# Shaping a minibinder against a bacterial NYN domain protein

The target, a bacterial NYN domain-containing protein: MEKVAVFIDGANMFHGLKTDFSRIDIDYEKLVNKLVSGRQLTRVYYYSALPNQQRDPERYSRQQKFLNALDRKPYFKVVLGRLEPRPGGLYVEKGVDIALAIDMVDLAYNDIYDTAILISGDGDFSKAVEVIQRRGKHVENVGTPSSLSNNLRSTCDIVTVLDSSYLSTCWRAQNGTHSLAALSPE

The starting binder, 63 residues long: DLKEEIKKEIEKFYDENPEYGRYLKKLFKFFLRIAKKGNDEPFKDFLILFELIKKLVKRNEKR

The two are predicted to dock like this:
Amino acid sequence: MEKVAVFIDGANMFHGLKTDFSRIDIDYEKLVNKLVSGRQLTRVYYYSALPNQQRDPERYSRQQKFLNALDRKPYFKVVLGRLEPRPGGLYVEKGVDIALAIDMVDLAYNDIYDTAILISGDGDFSKAVEVIQRRGKHVENVGTPSSLSNNLRSTCDIVTVLDSSYLSTCWRAQNGTHSLAALSPE
Amino acid sequence: DLKEEIKKEIEKFYDENPEYGRYLKKLFKFFLRIAKKGNDEPFKDFLILFELIKKLVKRNEKR
Repeated sequence: MEKVAVFIDGANMFHGLKTDFSRIDIDYEKLVNKLVSGRQLTRVYYYSALPNQQRDPERYSRQQKFLNALDRKPYFKVVLGRLEPRPGGLYVEKGVDIALAIDMVDLAYNDIYDTAILISGDGDFSKAVEVIQRRGKHVENVGTPSSLSNNLRSTCDIVTVLDSSYLSTCWRAQNGTHSLAALSPE
Repeated sequence: DLKEEIKKEIEKFYDENPEYGRYLKKLFKFFLRIAKKGNDEPFKDFLILFELIKKLVKRNEKR
């Protein structure tokens, strides 16, 4: 049976959902089940970071609750990056994209999956996709209309666009309730 | 020697980025195990990944 691993770029997905749909309360279990479509799910890797707790404790608490809930779901694994300080007392999420790229290639070479589903529009992943494909693995690219890149579309084997119709069955809330939106990853 | 050049580049990267450098050292050893005599494809694939990781490190520093 075809083994599928899912790699989710949390920040990219958050921005795409917000930009294209003005809501971020996606139910990742529903989305993954729809994308995997009866194949064997090995694991879902969700890449994100926690903001600085001392600088923004409320945002930290919301993000932590969201990530903890996600990590408790069957076959889900949250992979955390780190925050680095910037001038003006700002912080940025670091290392998430690096961890994702390393994991996709590492797991491909260890035959953990036959197909990677990459939920990200970040075109810089195209080179990692090429390496994976050279090892006989399939890569499916998933993203919202505004998040998808030309580089990933031209490189990946299949592209799934998360438009309104596709996502209609994948929201957590009915009729505009946004409980996870208050606890969202970004 | 491609292997030795890669090792030198990884050590340089490790000095600047110990956490990612450690992961790259482990991954490189794995690529060495799967490389076959006369087949440089695993080393070329590792180099592509290494260049991507270096690019992402620099990109993250600019953010």

The site centred on a helical face of the target, with hydrophobic side chains such as Ile98, Ile102, Val105, Tyr109 and Val131. At one end lay the target's acidic Asp97, Asp122 and Asp124, with Arg82 and Lys94 on nearby strands. At the other lay its Arg134 and Arg135. The binder met this surface with helices 2 and 3 and the loop before helix 2.

All structures and binding outcomes here were predicted by computation, and none was measured. Each mutant was made from the working design, the best one so far, and compared with it.

## The acidic patch and the end of helix 3

The first mutant combined Leu52→Ile and Arg59→Glu in the binder's helix 3. Leu52 had rested on the target's Ala128, while Arg59 had formed salt bridges with its Asp97, Asp122 and Asp124. With these substitutions, the binder was predicted to bind far less readily. No reliable bound arrangement emerged, so there were no new contacts to read. A carboxylate facing an acidic patch was a plausible cause, although the branched isoleucine could also have contributed.

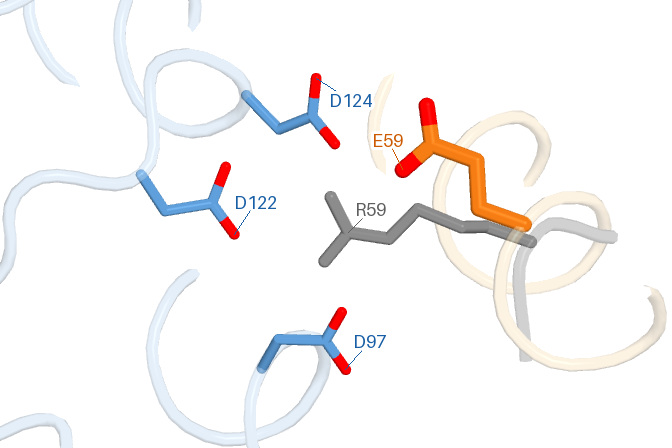
Arg59→Glu beside target Asp97, Asp122 and Asp124, with the old side chain in gray, the new one in orange and target residues in blue. The close-ups each come from a single predicted structure, whose polar contacts are dashed; the discussion ignores those that don't recur across predictions.

Arg59→Tyr replaced the same salt-bridging arginine on its own. The mutant's predicted engagement with the target faded. Tyrosine only grazed the target's Asp97, suggesting that the neutral ring offered little in exchange for the lost charge pairing. The starting binder remained the working design.

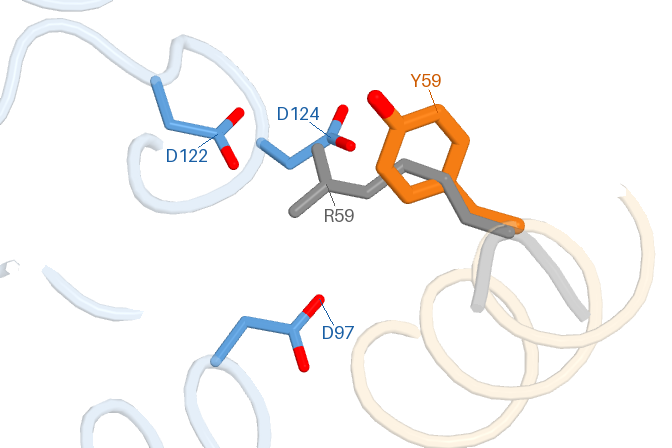
Arg59→Tyr with target Asp97, Asp122 and Asp124.

Glu61→Ala and Lys62→Ile came next, at the end of helix 3. Glu61 had brushed the target's Arg86 and Lys94, and Lys62 had no lasting contact. Predicted binding held, and the pair was not kept. Ala61 still brushed Arg86, while Ile62 found no steady partner, so both positions probably contributed little.

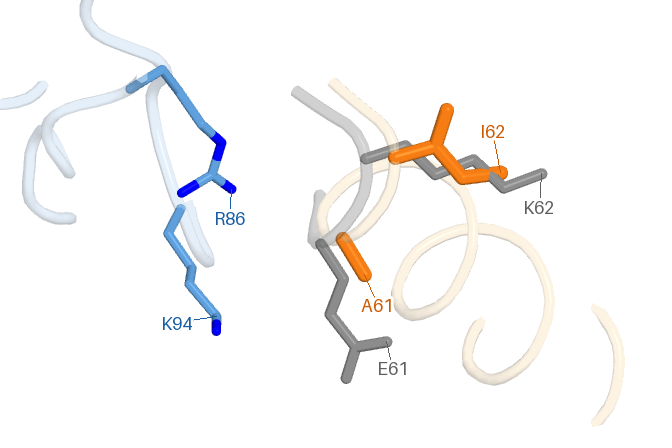
Glu61→Ala and Lys62→Ile with target Arg86 and Lys94.

## The helical face and its edges

Tyr23→Glu in helix 2 was paired with Leu56→Phe in helix 3. Tyr23 had made no consistent contact, and Leu56 had lain against the target's Asp97 and Ile98. Of the two designs, the mutant was the better predicted binder, and it became the working design.

Phe56 kept leucine's partners and also reached the target's Asp124 and Phe125, while Glu23 only skimmed its Ile102. Elsewhere, the binder's Leu49 gained contact with target Ala101, and its Glu19 lost a salt bridge to target Arg82. The larger ring probably filled the space more completely, but neither substitution was tested alone.

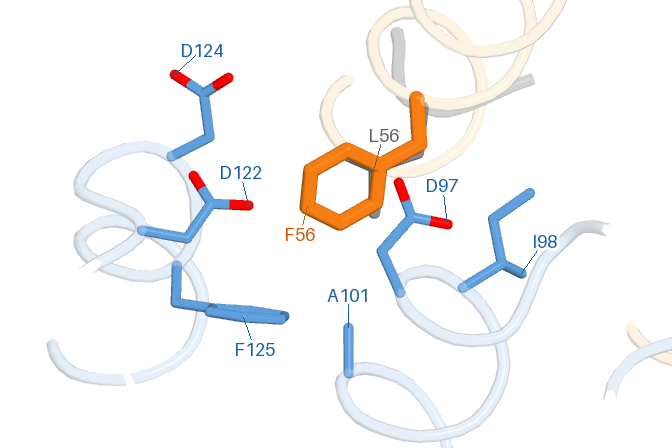
Leu56→Phe among target Asp97, Ile98, Asp124 and Phe125.

Asp45→Phe altered an earlier turn of helix 3. The aspartate had hydrogen-bonded to the target's Tyr109, touched its Val131 and formed a salt bridge with its Arg134. Carrying phenylalanine, the binder was expected to bind much less readily, and the change was dropped. The ring lay against Tyr109 and Arg134 but could supply neither polar bond. This spot apparently valued a small acid above extra hydrophobic surface.

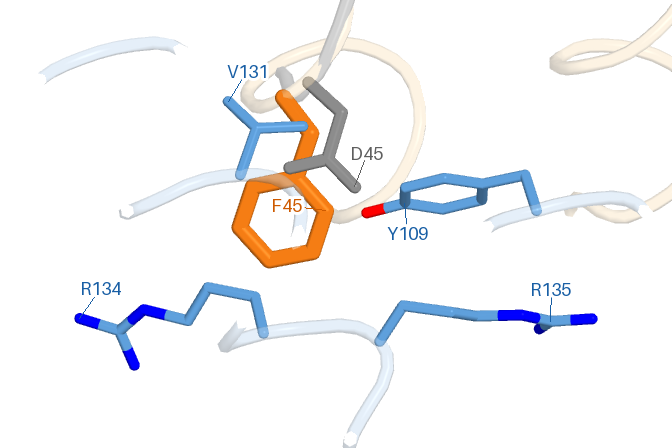
Asp45→Phe near target Tyr109, Val131, Arg134 and Arg135.

Glu19→Leu changed the loop before helix 2, where the glutamate leaned on the target's Arg82. Modelled engagement remained steady, so Glu19 stayed. Leucine leaned on the same arginine, suggesting that this contact did not require a negative charge.

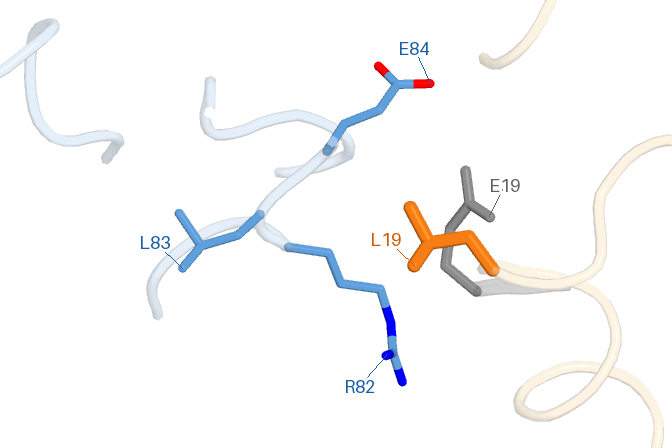
Glu19→Leu beside target Arg82, Leu83 and Glu84.

Phe56→Tyr added a hydroxyl to the ring that contacted the target's Asp97, Ile98, Asp124 and Phe125. Predicted binding worsened sharply, and phenylalanine was retained. Yet tyrosine kept all those partners and added a hydrogen bond to the target's Asp122. Burying a hydroxyl can be costly, but the contacts did not explain so large a loss.

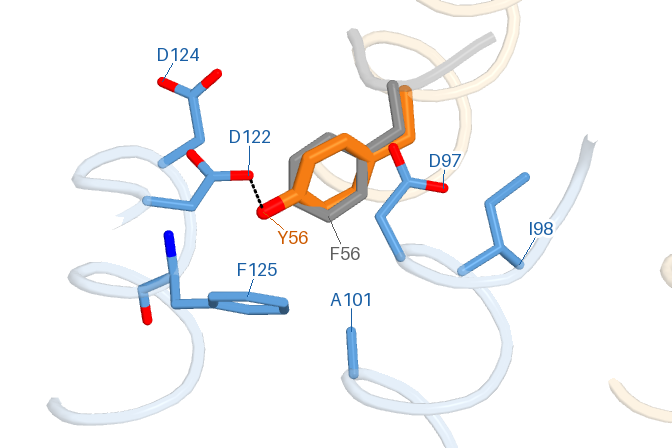
Phe56→Tyr with target Asp97, Ile98, Asp122, Asp124 and Phe125.

Arg59→Glu returned alongside Arg63→Val. Arg59 still bridged to the target's acidic patch, and the terminal Arg63 rested on target Lys94. Between this mutant and the working design, the prediction favored the working design by a wide margin. Glu59 sat close to the like charges of target Asp97 and Asp124, while Val63 made only glancing contact with target Arg86 and Val92. Repulsion would account for both Glu59 mutants, though each carried a second substitution.

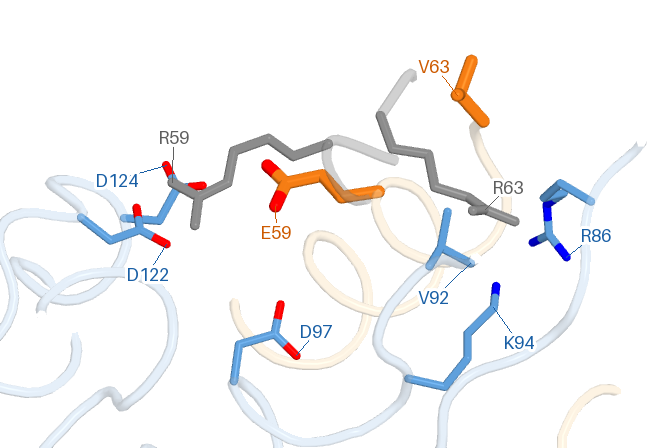
Arg59→Glu and Arg63→Val with target Arg86, Val92, Lys94, Asp97, Asp122 and Asp124.

## Around the target's Val105, Tyr109 and Arg135

Phe30→Leu changed a helix 2 residue that lay against the target's Tyr109. With leucine there, the binder was predicted to bind far more readily, and this became the working design. Leu30 kept Tyr109 and also touched target Asn110, while the binder's Asp45 and Leu49 lost some packing. The smaller side chain may have let the helix settle more comfortably, but these modest contact changes did not account for the size of the gain.

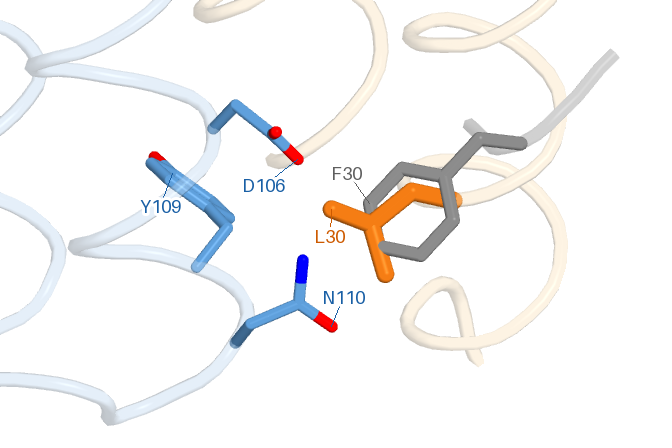
Phe30→Leu beside target Asp106, Tyr109 and Asn110.

Leu49→Val was combined with Arg59→Asn. Leu49 had contacted the target's Val105, and Arg59 its cluster of aspartates. The mutant's computed engagement was essentially unchanged, and it was set aside. Val49 touched both Val105 and Val131 of the target, whereas Asn59 scarcely reached its Asp124. The binder's Glu23 also gained contact with target Gly95 and Ile98. Such gains may have offset the missing salt bridges, or a small polar residue may have been easier to accommodate than tyrosine. Either way, Arg59 was not indispensable in this setting.

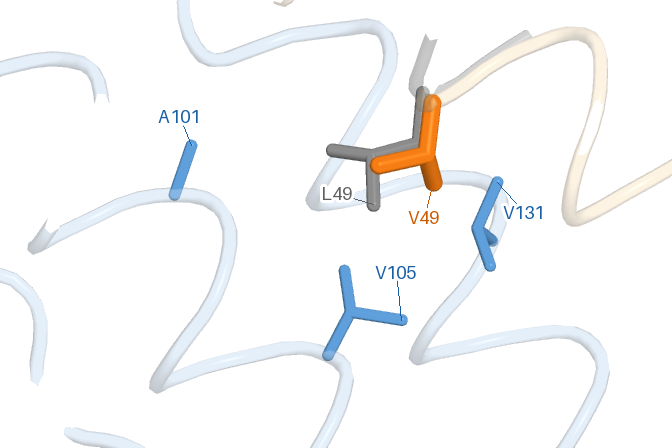
Leu49→Val with target Ala101, Val105 and Val131.

Glu19→Lys and Ile34→Arg introduced positive charges in the loop and helix 2. Glu19 had rested on the target's Arg82, and Ile34 on its Tyr109. Predicted binding worsened, and the pair was discarded. Lys19 was left with only a faint contact to Arg82. Arg34 hydrogen-bonded to the backbone of Tyr109 but also came close to the target's positive Arg135. Placing positive side chains near target arginines may have outweighed the new bond, though the two effects could not be separated.

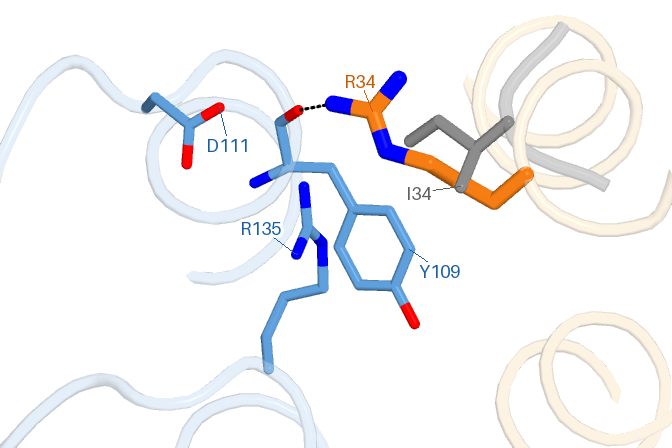
Ile34→Arg near target Tyr109, Asp111 and Arg135.

## The two ends of helix 3

Pro42→Tyr, early in helix 3, came with Arg63→Gln at the binder's tail. Pro42 had no steady partner, and in this working design Arg63 only grazed the target's Asp97. Of the two designs, the mutant was predicted to bind better, and both substitutions were carried forward.

Tyr42 lay against the target's Arg135 and hydrogen-bonded to it, a pairing that suits a flat ring with a polar tip. Gln63 touched target Val92 and made a backbone hydrogen bond with target Arg86. The interface thus extended at both ends, and either extension could have supplied the gain.

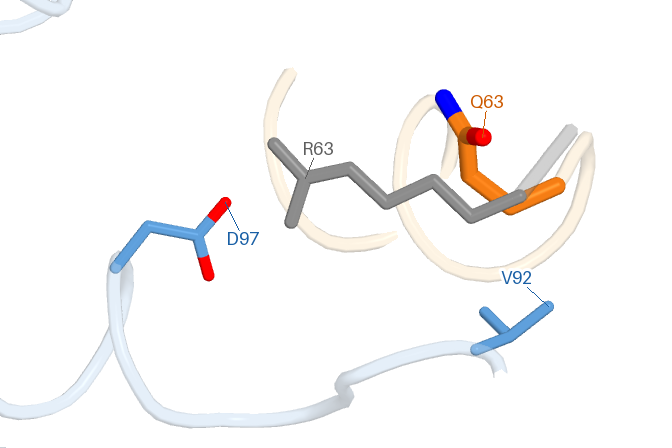
Arg63→Gln with target Val92 and Asp97.

Leu30→Met was joined by Asn60→Trp. Leu30 by then contacted the target's Val105, Asp106 and Tyr109. Asn60 lay along target Lys94 and hydrogen-bonded to Asp97 and the backbone of Gly95. So modified, the binder was expected to bind less readily, and neither change was kept. Met30 no longer reached Val105, and Trp60 touched Val92 and Lys94 without making asparagine's hydrogen bonds. The binder's Arg33 and Glu61 also lost polar links, to target Asn110 and Lys94 respectively. Poorer fit at either substituted position could have been responsible.

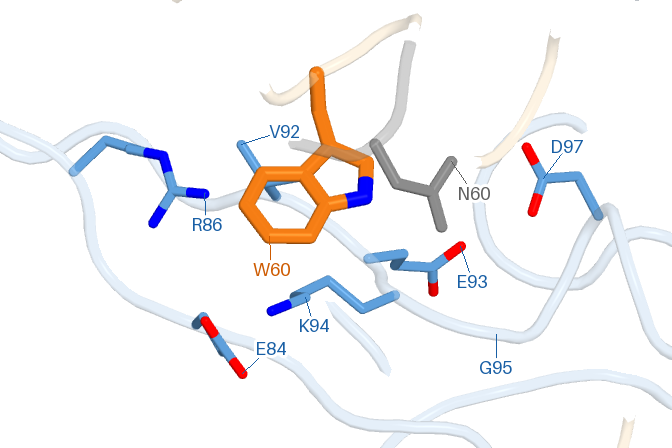
Asn60→Trp near target Val92, Lys94, Gly95 and Asp97.

Glu61→Gln removed the charge from a residue that now formed a salt bridge with the target's Lys94. Predicted engagement stayed level, leaving the working design unchanged. Glutamine kept only slight contact with the lysine. The bridge was probably worth little, as is common for charge pairs at an interface's rim.

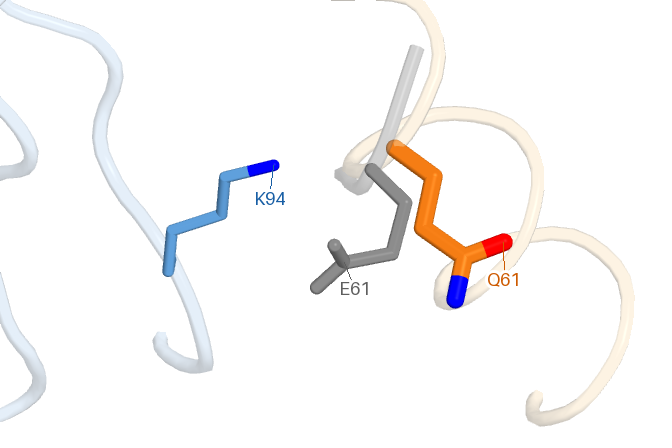
Glu61→Gln beside target Lys94.

## The target's Phe125 and neighbouring strands

Phe56→Tyr was tried again, with the ring still against the target's Asp97, Ile98, Asp124 and Phe125. This time predicted binding held, and Phe56 stayed. The hydroxyl bonded to target Asp122 as before, and tyrosine now also hydrogen-bonded to the backbone of Phe125. That bond may have repaid the cost of burying a polar group. The binder had meanwhile changed at positions 30, 42 and 63, so the contrast showed how a prediction can depend on the surrounding design.

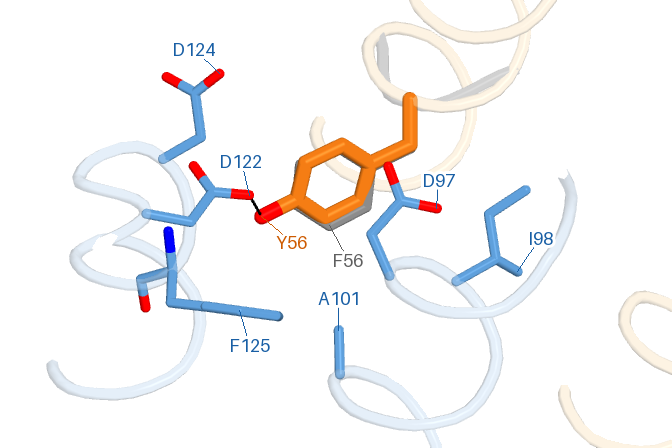
Phe56→Tyr among target Asp97, Ile98, Asp122, Asp124 and Phe125.

Glu19→Asp shortened the loop residue. Glu19 now made a backbone hydrogen bond with the target's Arg82 and a salt bridge with its Lys94, while lying near the like charge of its Glu84. Neither design emerged as the better predicted binder, so glutamate was kept. Asp19 preserved the backbone bond but lost both the salt bridge and the close approach to Glu84, changes that may have cancelled.

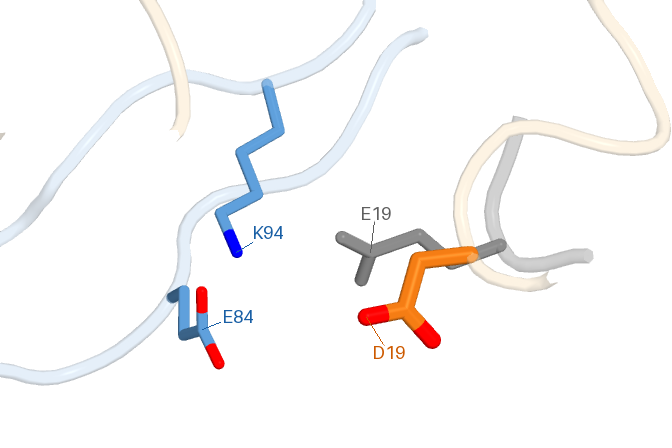
Glu19→Asp with target Glu84 and Lys94.

## The whole interface

The best design carried Tyr23→Glu, Phe30→Leu, Pro42→Tyr, Leu56→Phe and Arg63→Gln. It was predicted to bind far better than the starting binder, with a confidently modelled interface.

Its sequence: DLKEEIKKEIEKFYDENPEYGRELKKLFKLFLRIAKKGNDEYFKDFLILFELIKKFVKRNEKQ

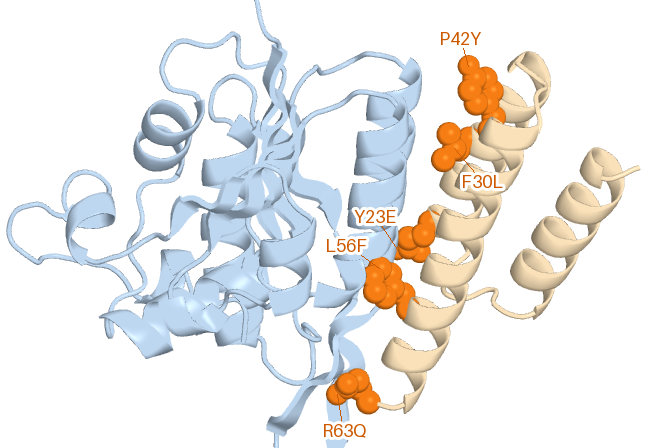
The final complex, with the target in pale blue, the binder in pale orange and side chains that differ from the start as orange spheres.

The predictions favored a hydrophobic centre with well-matched polar edges. The binder's Leu27, Ile48, Leu49, Leu52 and Ile53 covered the target's helical face, though none was varied alone. Leucine at binder position 30, against target Val105 and Tyr109, gave the clearest predicted gain. Phenylalanine at 56, reaching target Ile98 and Phe125, arrived in a favorable pair with Glu23, which finally bridged to target Arg82.

At the edges, the predictions favored binder Asp45 opposite target Arg134, and Arg59 facing the acidic patch, although Asn59 was tolerated alongside Val49. With less certainty, they supported a small hydrogen-bonding residue at 60, Tyr42 against target Arg135 and Gln63 at the tail. Binder positions 19, 61 and 62 accepted several changes.

The predictions argued against phenylalanine at 45, tyrosine or an acid at 59 and, more tentatively, positive charges beside the target's arginines. Tyrosine at 56 was at best neutral despite its extra hydrogen bonds.